# Designing a minibinder against a Mut7-C RNase domain protein

The surface this binder covers combines strands, loops and a short helical stretch, with nonpolar side chains lying beside polar ones. It belongs to the Mut7-C RNase domain-containing protein of Fervidicoccus fontis. All structures and binding effects here are predicted by computation, and none comes from experiment.

Target sequence: MEKRFIVDCMLGNVARYLRILGYDTLYEIDISDDEIIEKAKKEDRIIITKDNLLWKKALSDGANAFLVKKSYSNTKDILCELKKNGLISLKFSPHNSRCPLCNGKLMISINQPLLKIHKNSEMRVYFVCQSCGNIYWIGKHFKNILKTLEDAEYEANRT

Starting binder, 91 residues: DLEELLRLINQLANQFEENGDTELAADFRDLAEALGGGGRKAALDARKRIKDKLKDPEKAAKFEKYFNELKNATSSEEALDKVIWIIMVAV

Folding the sequences together gives this model.
Amino acid sequence: MEKRFIVDCMLGNVARYLRILGYDTLYEIDISDDEIIEKAKKEDRIIITKDNLLWKKALSDGANAFLVKKSYSNTKDILCELKKNGLISLKFSPHNSRCPLCNGKLMISINQPLLKIHKNSEMRVYFVCQSCGNIYWIGKHFKNILKTLEDAEYEANRT
Amino acid sequence: DLEELLRLINQLANQFEENGDTELAADFRDLAEALGGGGRKAALDARKRIKDKLKDPEKAAKFEKYFNELKNATSSEEALDKVIWIIMVAV
């Protein structure tokens, strides 16, 4: 929302988390460095990369870029670094969350009618992507994502 | 956005009614009406009835926590998020 990102191909999991946090984040596996820089400049996006050469070229070409420390191997450490450098907030806002797969906006729904054909079970809150139609909910996997965000927030606030 | 907040609460109430939880459905509809302009006392009355029907003590405690945060929300975006968390606790 406030800041927008484009993430290089090595950081796909970071892109997923940024989208869940509500940030408009482009991620494409087959995108060239020149295309990353062009999209970043055209759309006013911050490039997030571990690639020193991409970072140097982006800055030389007048794009905004952030170089992630190569020693960081997991998503939590990278998110913590982004928070410490003022690029993101780690507070999860369910109404602002975006589709981790396609970057589309999510609609919140309670018990999709199609999922209750045989009626049964537990009521559930669904997040439905308005662009690609993928459906998400807060199960064990999503709880682990929230835990990762909480851990990154805790670590970022330790000075 | 008040319209989205009320839509979500009413959707929850409709689902409770479909599942046979007609008293809880009515309580959530009362909460929606109160938040939509029915007044503070009506909202607090609905909150108490909902809390008393949440049999799991952990759910009841989380409901109270998120409702207090909703009461203290300073923006419509913050309020919407708290309603979503209340709904997640109730389901």
């Amino acid at each position: 929302m406030e800041k927008r990102f484009i993430v290089d191909c090595m950081l796909g999991n970071v892109a997923r988390y940024l989208r869940i946090l509500g940030y408009d984040t482009l991620y494409e596996i087959d995108i060239s460095d020149d295309e990353i820089i062009e999209k970043a400049k055209k759309e006013d996006r911050i490039i997030i990369t571990k690639d020193n050469l991409l970072w140097k070229k982006a800055l030389s070409d007048g794009a905004n870029a952030f170089l992630v420390k190569k020693s960081y191997s997991n998503t939590k450490d990278i998110l913590c670094e982004l928070k410490k450098n003022g690029l993101i907030s780690l507070k999860f806002s369910p109404h602002n969350s975006r589709c981790p797969l396609c970057n589309g906006k999510l609609m919140i729904s309670i018990n999709q009618p199609l999922l209750k054909i045989h009626k049964n079970s537990e009521m559930r809150v669904y997040f439905v992507c308005q662009s690609c139609g993928n459906i998400y909910w807060i199960g064990k996997h999503f709880k682990n994502i929230l835990k990762t965000l909480e851990d990154a927030e805790y670590e970022a606030n330790r000075t | 956005d008040l319209e989205e907040l009320l839509r979500l609460i009413n959707q929850l109430a409709n689902q409770f009614e479909e599942n046979g939880d007609t008293e809880l459905a009515a309580d959530f509809r009362d909460l929606a009406e109160a938040l939509g302009g029915g007044g503070r006392k009506a909202a607090l009355d609905a909150r108490k009835r909902i809390k008393d029907k949440l049999k799991d003590p952990e759910k009841a405690a989380k409901f109270e926590k998120y409702f207090n945060e909703l009461k203290n929300a300073t923006s419509s975006e913050e309020a919407l998020d708290k309603v979503i968390w209340i709904i997640m606790v109730a389901v």

The binder's helix 1 runs along target I108 to N111 and reaches M123. Its helix 5 covers target F92 to H95, along with V125, F127 and I138. Every substitution is made in the binder and compared with the current lead, initially the starting design.

## Helix 1 and the histidine beside helix 5

Trial 1 combines F16->N and E18->W, and predicted binding is much weaker. F16 rests against target M123, while E18 has no lasting contact. The variant cannot be placed reliably on the target. Losing an aromatic partner for methionine may matter, though the added tryptophan could also be responsible.

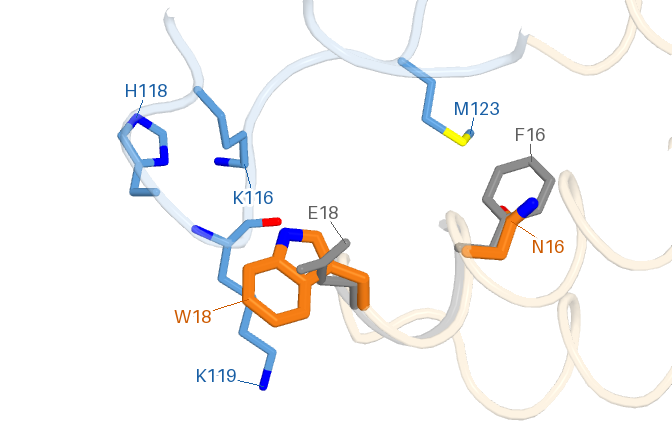
F16->N and E18->W near target K116, H118, K119 and M123, with old side chains gray, new ones orange and target residues blue. Only one of the repeated predictions is pictured each time, with dashes for its possible hydrogen bonds; the text follows the consensus of the predictions, so the two can differ.

Trial 2, with L8->I, E18->L and E77->Y, gives a far poorer predicted binder. In the current lead, L8 touches target I108 and E77 touches target H95. Branching at position 8 or bulk at 77 might disturb these contacts, but no dependable binding arrangement emerges to check.

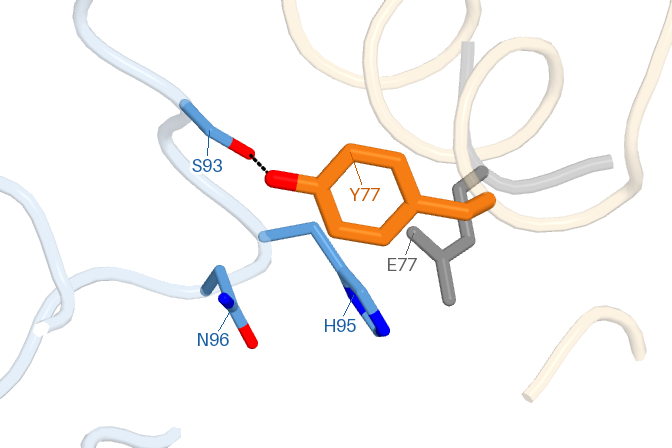
E77->Y beside target S93, H95 and N96.

In trial 3, Q11->I and Q15->I weaken predicted binding greatly. Q11 hydrogen-bonds to target S109, Q15 meets target N111 and M123, and both touch target I110. The variant's placement is uncertain. Rigid, branched isoleucines may fit this partly polar edge less well than flexible glutamines.

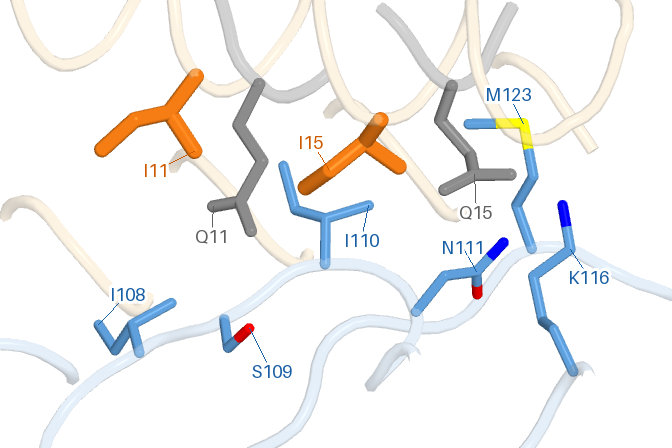
Q11->I and Q15->I, overlaid on the earlier design's pose, near target S109, I110, N111 and M123.

Trial 4 pairs Q11->E with N19->P, and predicted binding is weaker. E11 still touches target I110 but loses the hydrogen bond to S109. N19's faint contact with target M123 also disappears. Proline lacks a backbone hydrogen-bond donor and may unsettle the end of helix 1.

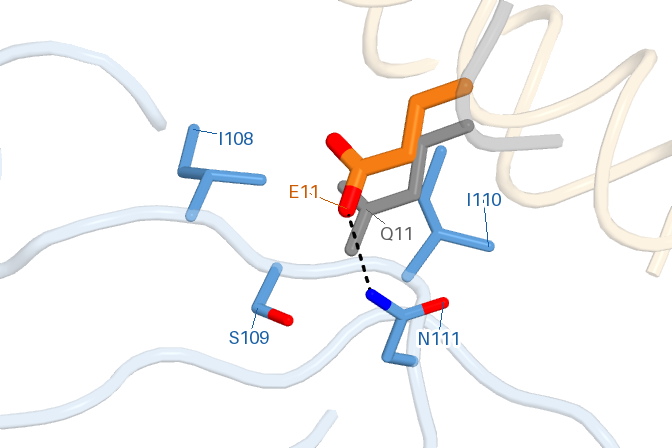
Q11->E beside target I108, S109, I110 and N111.

Trial 5 introduces G20->K and E77->S, producing a better predicted binder that becomes the current lead. Whereas E77 simply leans on target H95, S77 hydrogen-bonds to both H95 and N96. A short hydroxyl side chain plausibly suits this polar spot. Neither residue at loop position 20 holds a target contact, although an indirect contribution remains possible.

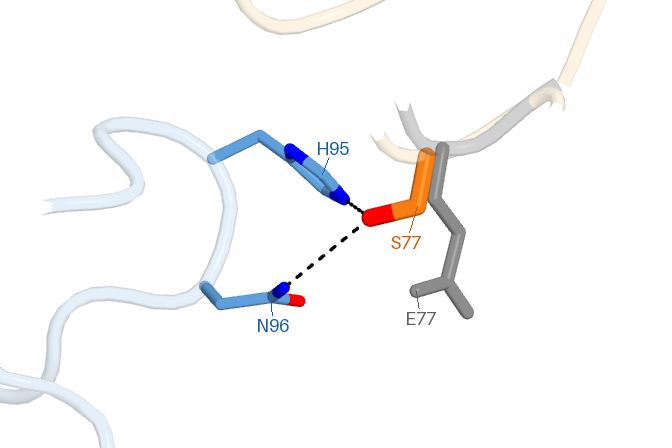
E77->S beside target H95 and N96.

With Q11->S and L80->M in trial 6, predicted binding is essentially unchanged, and the current lead stays. Q11, now hydrogen-bonded to the backbone of target I110, gives way to a serine that only grazes that residue. M80 preserves leucine's contact with target H95. Elsewhere, binder N19 settles against target M123, binder R7 loses its hydrogen bond to the target I108 backbone, and binder K82 approaches the like-charged target K91.

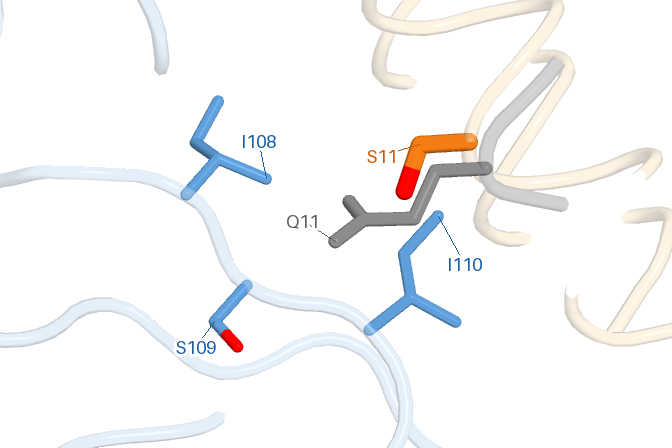
Q11->S near target I108, S109 and I110.

## Around the target's methionine and nonpolar patch

Trial 7 makes N19->L and M88->I, and predicted binding falls sharply. N19 only brushes target S121 and M123, but M88 lies against target V125, F127 and I138. Shorter, branched isoleucine may fail to span that patch. With the variant's position unresolved and N19 also changed, this remains an inference.

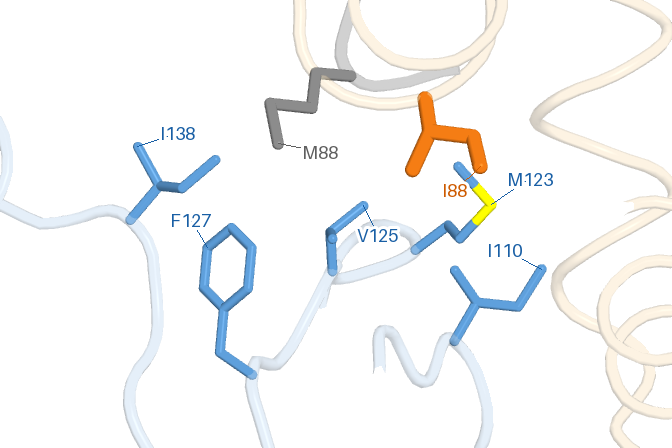
M88->I near target M123, V125, F127 and I138.

The combination of Q15->S, F16->M and I87->P in trial 8 is a much poorer predicted binder. Q15 and F16 originally share target M123, while Q15 and I87 share target I110. No convincing complex is modelled. Proline within helix 5 is a likely disruption, though the helix 1 substitutions may add to it.

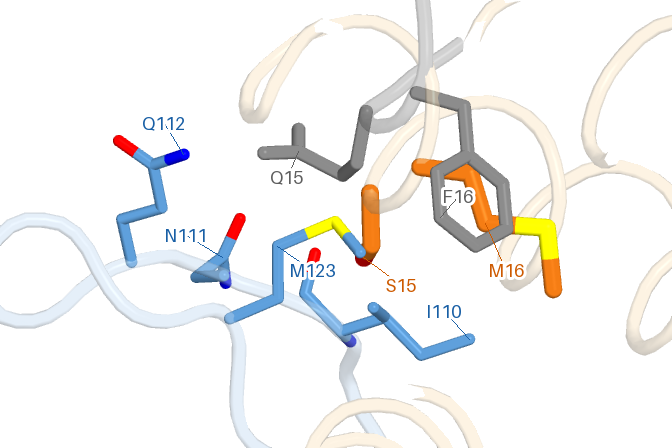
Q15->S and F16->M, overlaid on the earlier design's pose, near target I110, N111 and M123.

In trial 9, L5->A and F16->Y make predicted binding stronger, and both are carried forward. Tyrosine keeps an aromatic ring against target M123, a favorable pairing with methionine's sulfur. Position 5 stays clear of the target, and binder Q15 loses contact with target I110. These contacts do not explain the gain.

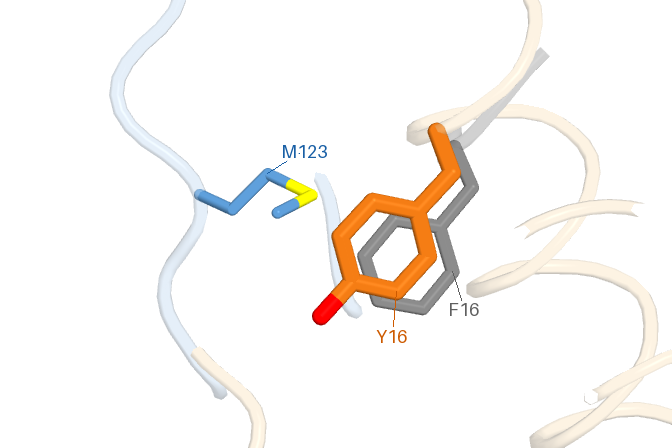
F16->Y beside target M123.

Trial 10 tests Q15->D with D81->T, and predicted binding is far weaker. The binder shifts to a different orientation, in which D15 lacks glutamine's contact with target M123. T81 touches target P94, H95 and I108, but loses aspartate's hydrogen bonds to S93 and to the side chain and backbone of H95. Nonpolar contact may be poor compensation for that network.

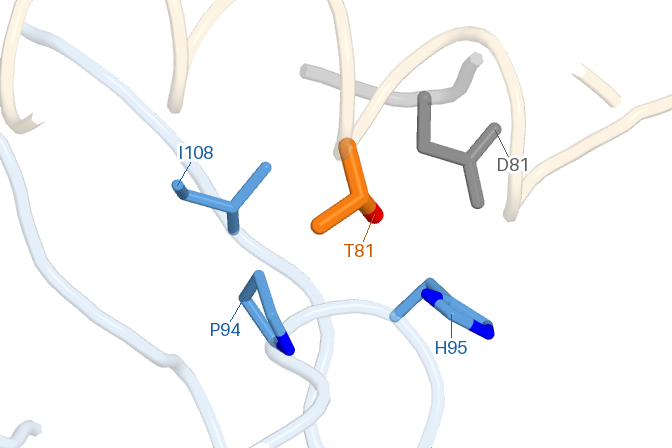
D81->T near target P94, H95 and I108, with the old binder overlaid on the new pose.

Trial 11 brings Q11->E, Q15->E and Y16->F, leaving predicted binding about level and the current lead in place. E11 retains the hydrogen bond to the target I110 backbone. E15 keeps target M123 and adds N111, while F16 still meets M123. Preserving side-chain length seems to preserve the fit. The tolerance of E11 here also casts suspicion on the proline in trial 4.

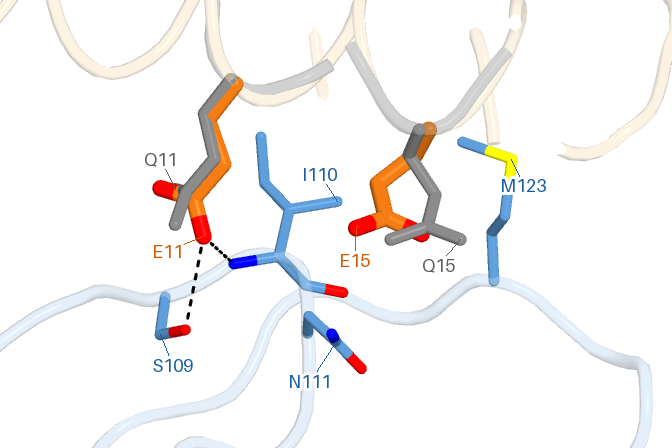
Q11->E and Q15->E near target S109, I110, N111 and M123.

Trial 12 installs Q11->A, L12->A and V89->A, yielding a better predicted binder that takes over as the current lead. A11 touches target I110 without glutamine's hydrogen bond. A12 only skims target I110 and M123, where leucine sat against I110, and position 89 remains out of contact. Binder K62 comes near the like-charged target K143. Small, helix-favoring alanines may let the binder seat more comfortably, but no single substitution can be credited.

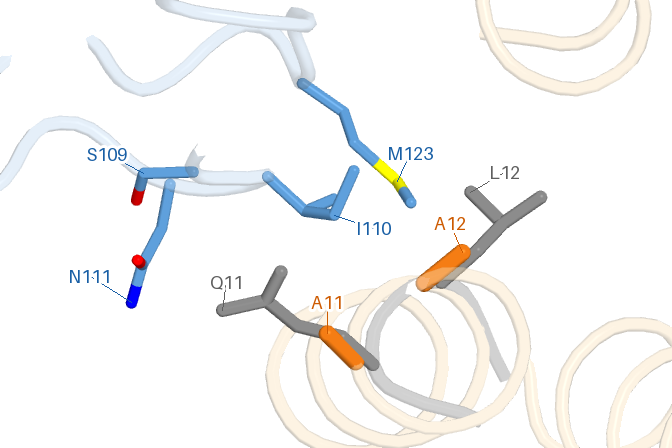
Q11->A and L12->A near target S109, I110, N111 and M123.

## Helix 5, the binder's tip and neighboring helix 1 sites

Trial 13 combines Q15->R, W85->L and V91->I, and predicted binding is much weaker. R15 touches target I110 and M123 but loses the hydrogen bond that Q15 now makes to target N111. L85 keeps target P94 but, unlike tryptophan, misses F92. Binder I91 retains valine's contacts with target M123 and R124, so the lost hydrogen bond and aromatic contact are the likelier causes.

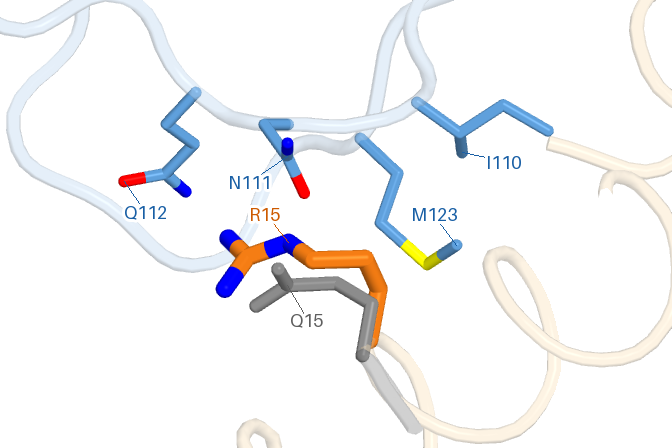
Q15->R near target I110, N111, Q112 and M123.

A far poorer predicted binder results from D81->Q, M88->L and V91->E in trial 14. Q81 hydrogen-bonds to target S93 but no longer to H95, and L88 keeps target V125 and I138 while missing F127. Binder R7 also loses its hydrogen bond to the target backbone. These losses apparently outweigh the gains, which include a hydrogen bond from binder E91 to the target V125 backbone.

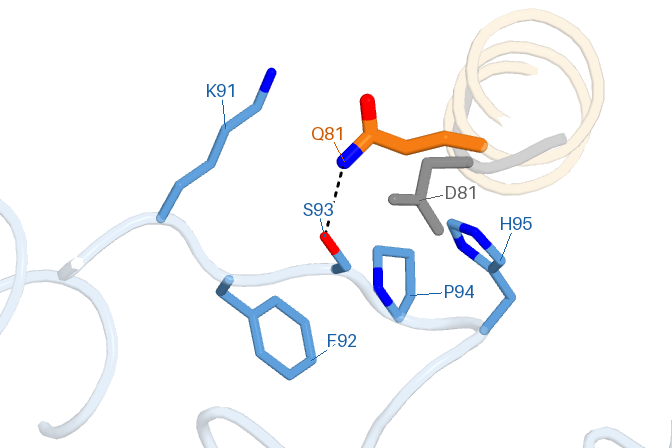
D81->Q near target S93, P94 and H95.

In trial 15, A11->F, L80->I and I87->F greatly weaken predicted binding. The original residues touch target I110, H95 and V125, respectively. The added rings may crowd the interface, but the variant has no trustworthy placement to confirm this.

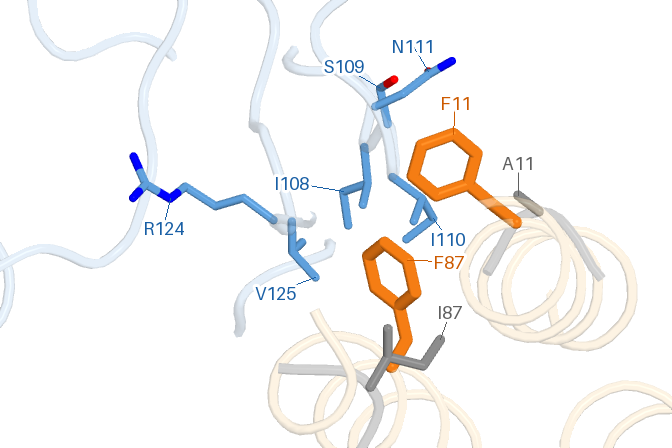
A11->F and I87->F, overlaid on the earlier design's pose, near target I110, R124 and V125.

## What the target asks of a binder

The best design comes from trial 12 and carries L5->A, Q11->A, L12->A, F16->Y, G20->K, E77->S and V89->A. Its interface is confidently modelled, and its predicted binding is much stronger than the starting design's.

Final binder: DLEEALRLINAAANQYEENKDTELAADFRDLAEALGGGGRKAALDARKRIKDKLKDPEKAAKFEKYFNELKNATSSSEALDKVIWIIMAAV

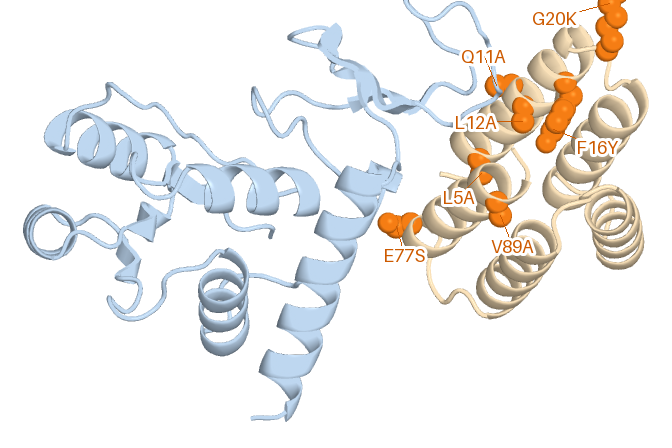
The final complex, with the target pale blue, the binder pale orange and side chains that differ from the start as orange spheres.

Because substitutions were tested in groups, preferences at individual positions are inferences. On helix 5, the predictions favor short polar side chains around target S93 and H95, especially D81, joined by S77. They also favor nonpolar contacts from I84 to target P94 and I108, from W85 to target F92 and P94, and from the long, flexible M88 to target V125, F127 and I138.

On helix 1, the best design keeps R7 and L8 at target I108. The predictions favor small residues at 11 and 12 beside target I110, although position 11 also accepts glutamine or glutamate. They prefer glutamine or glutamate at 15, reaching target N111 and M123, and an aromatic ring at 16 against M123.

The predictions argue against proline in the contacting helices, bulky nonpolar residues at 11, an aromatic ring at 87, and replacements that give up D81's hydrogen bonds or the reach of W85 and M88.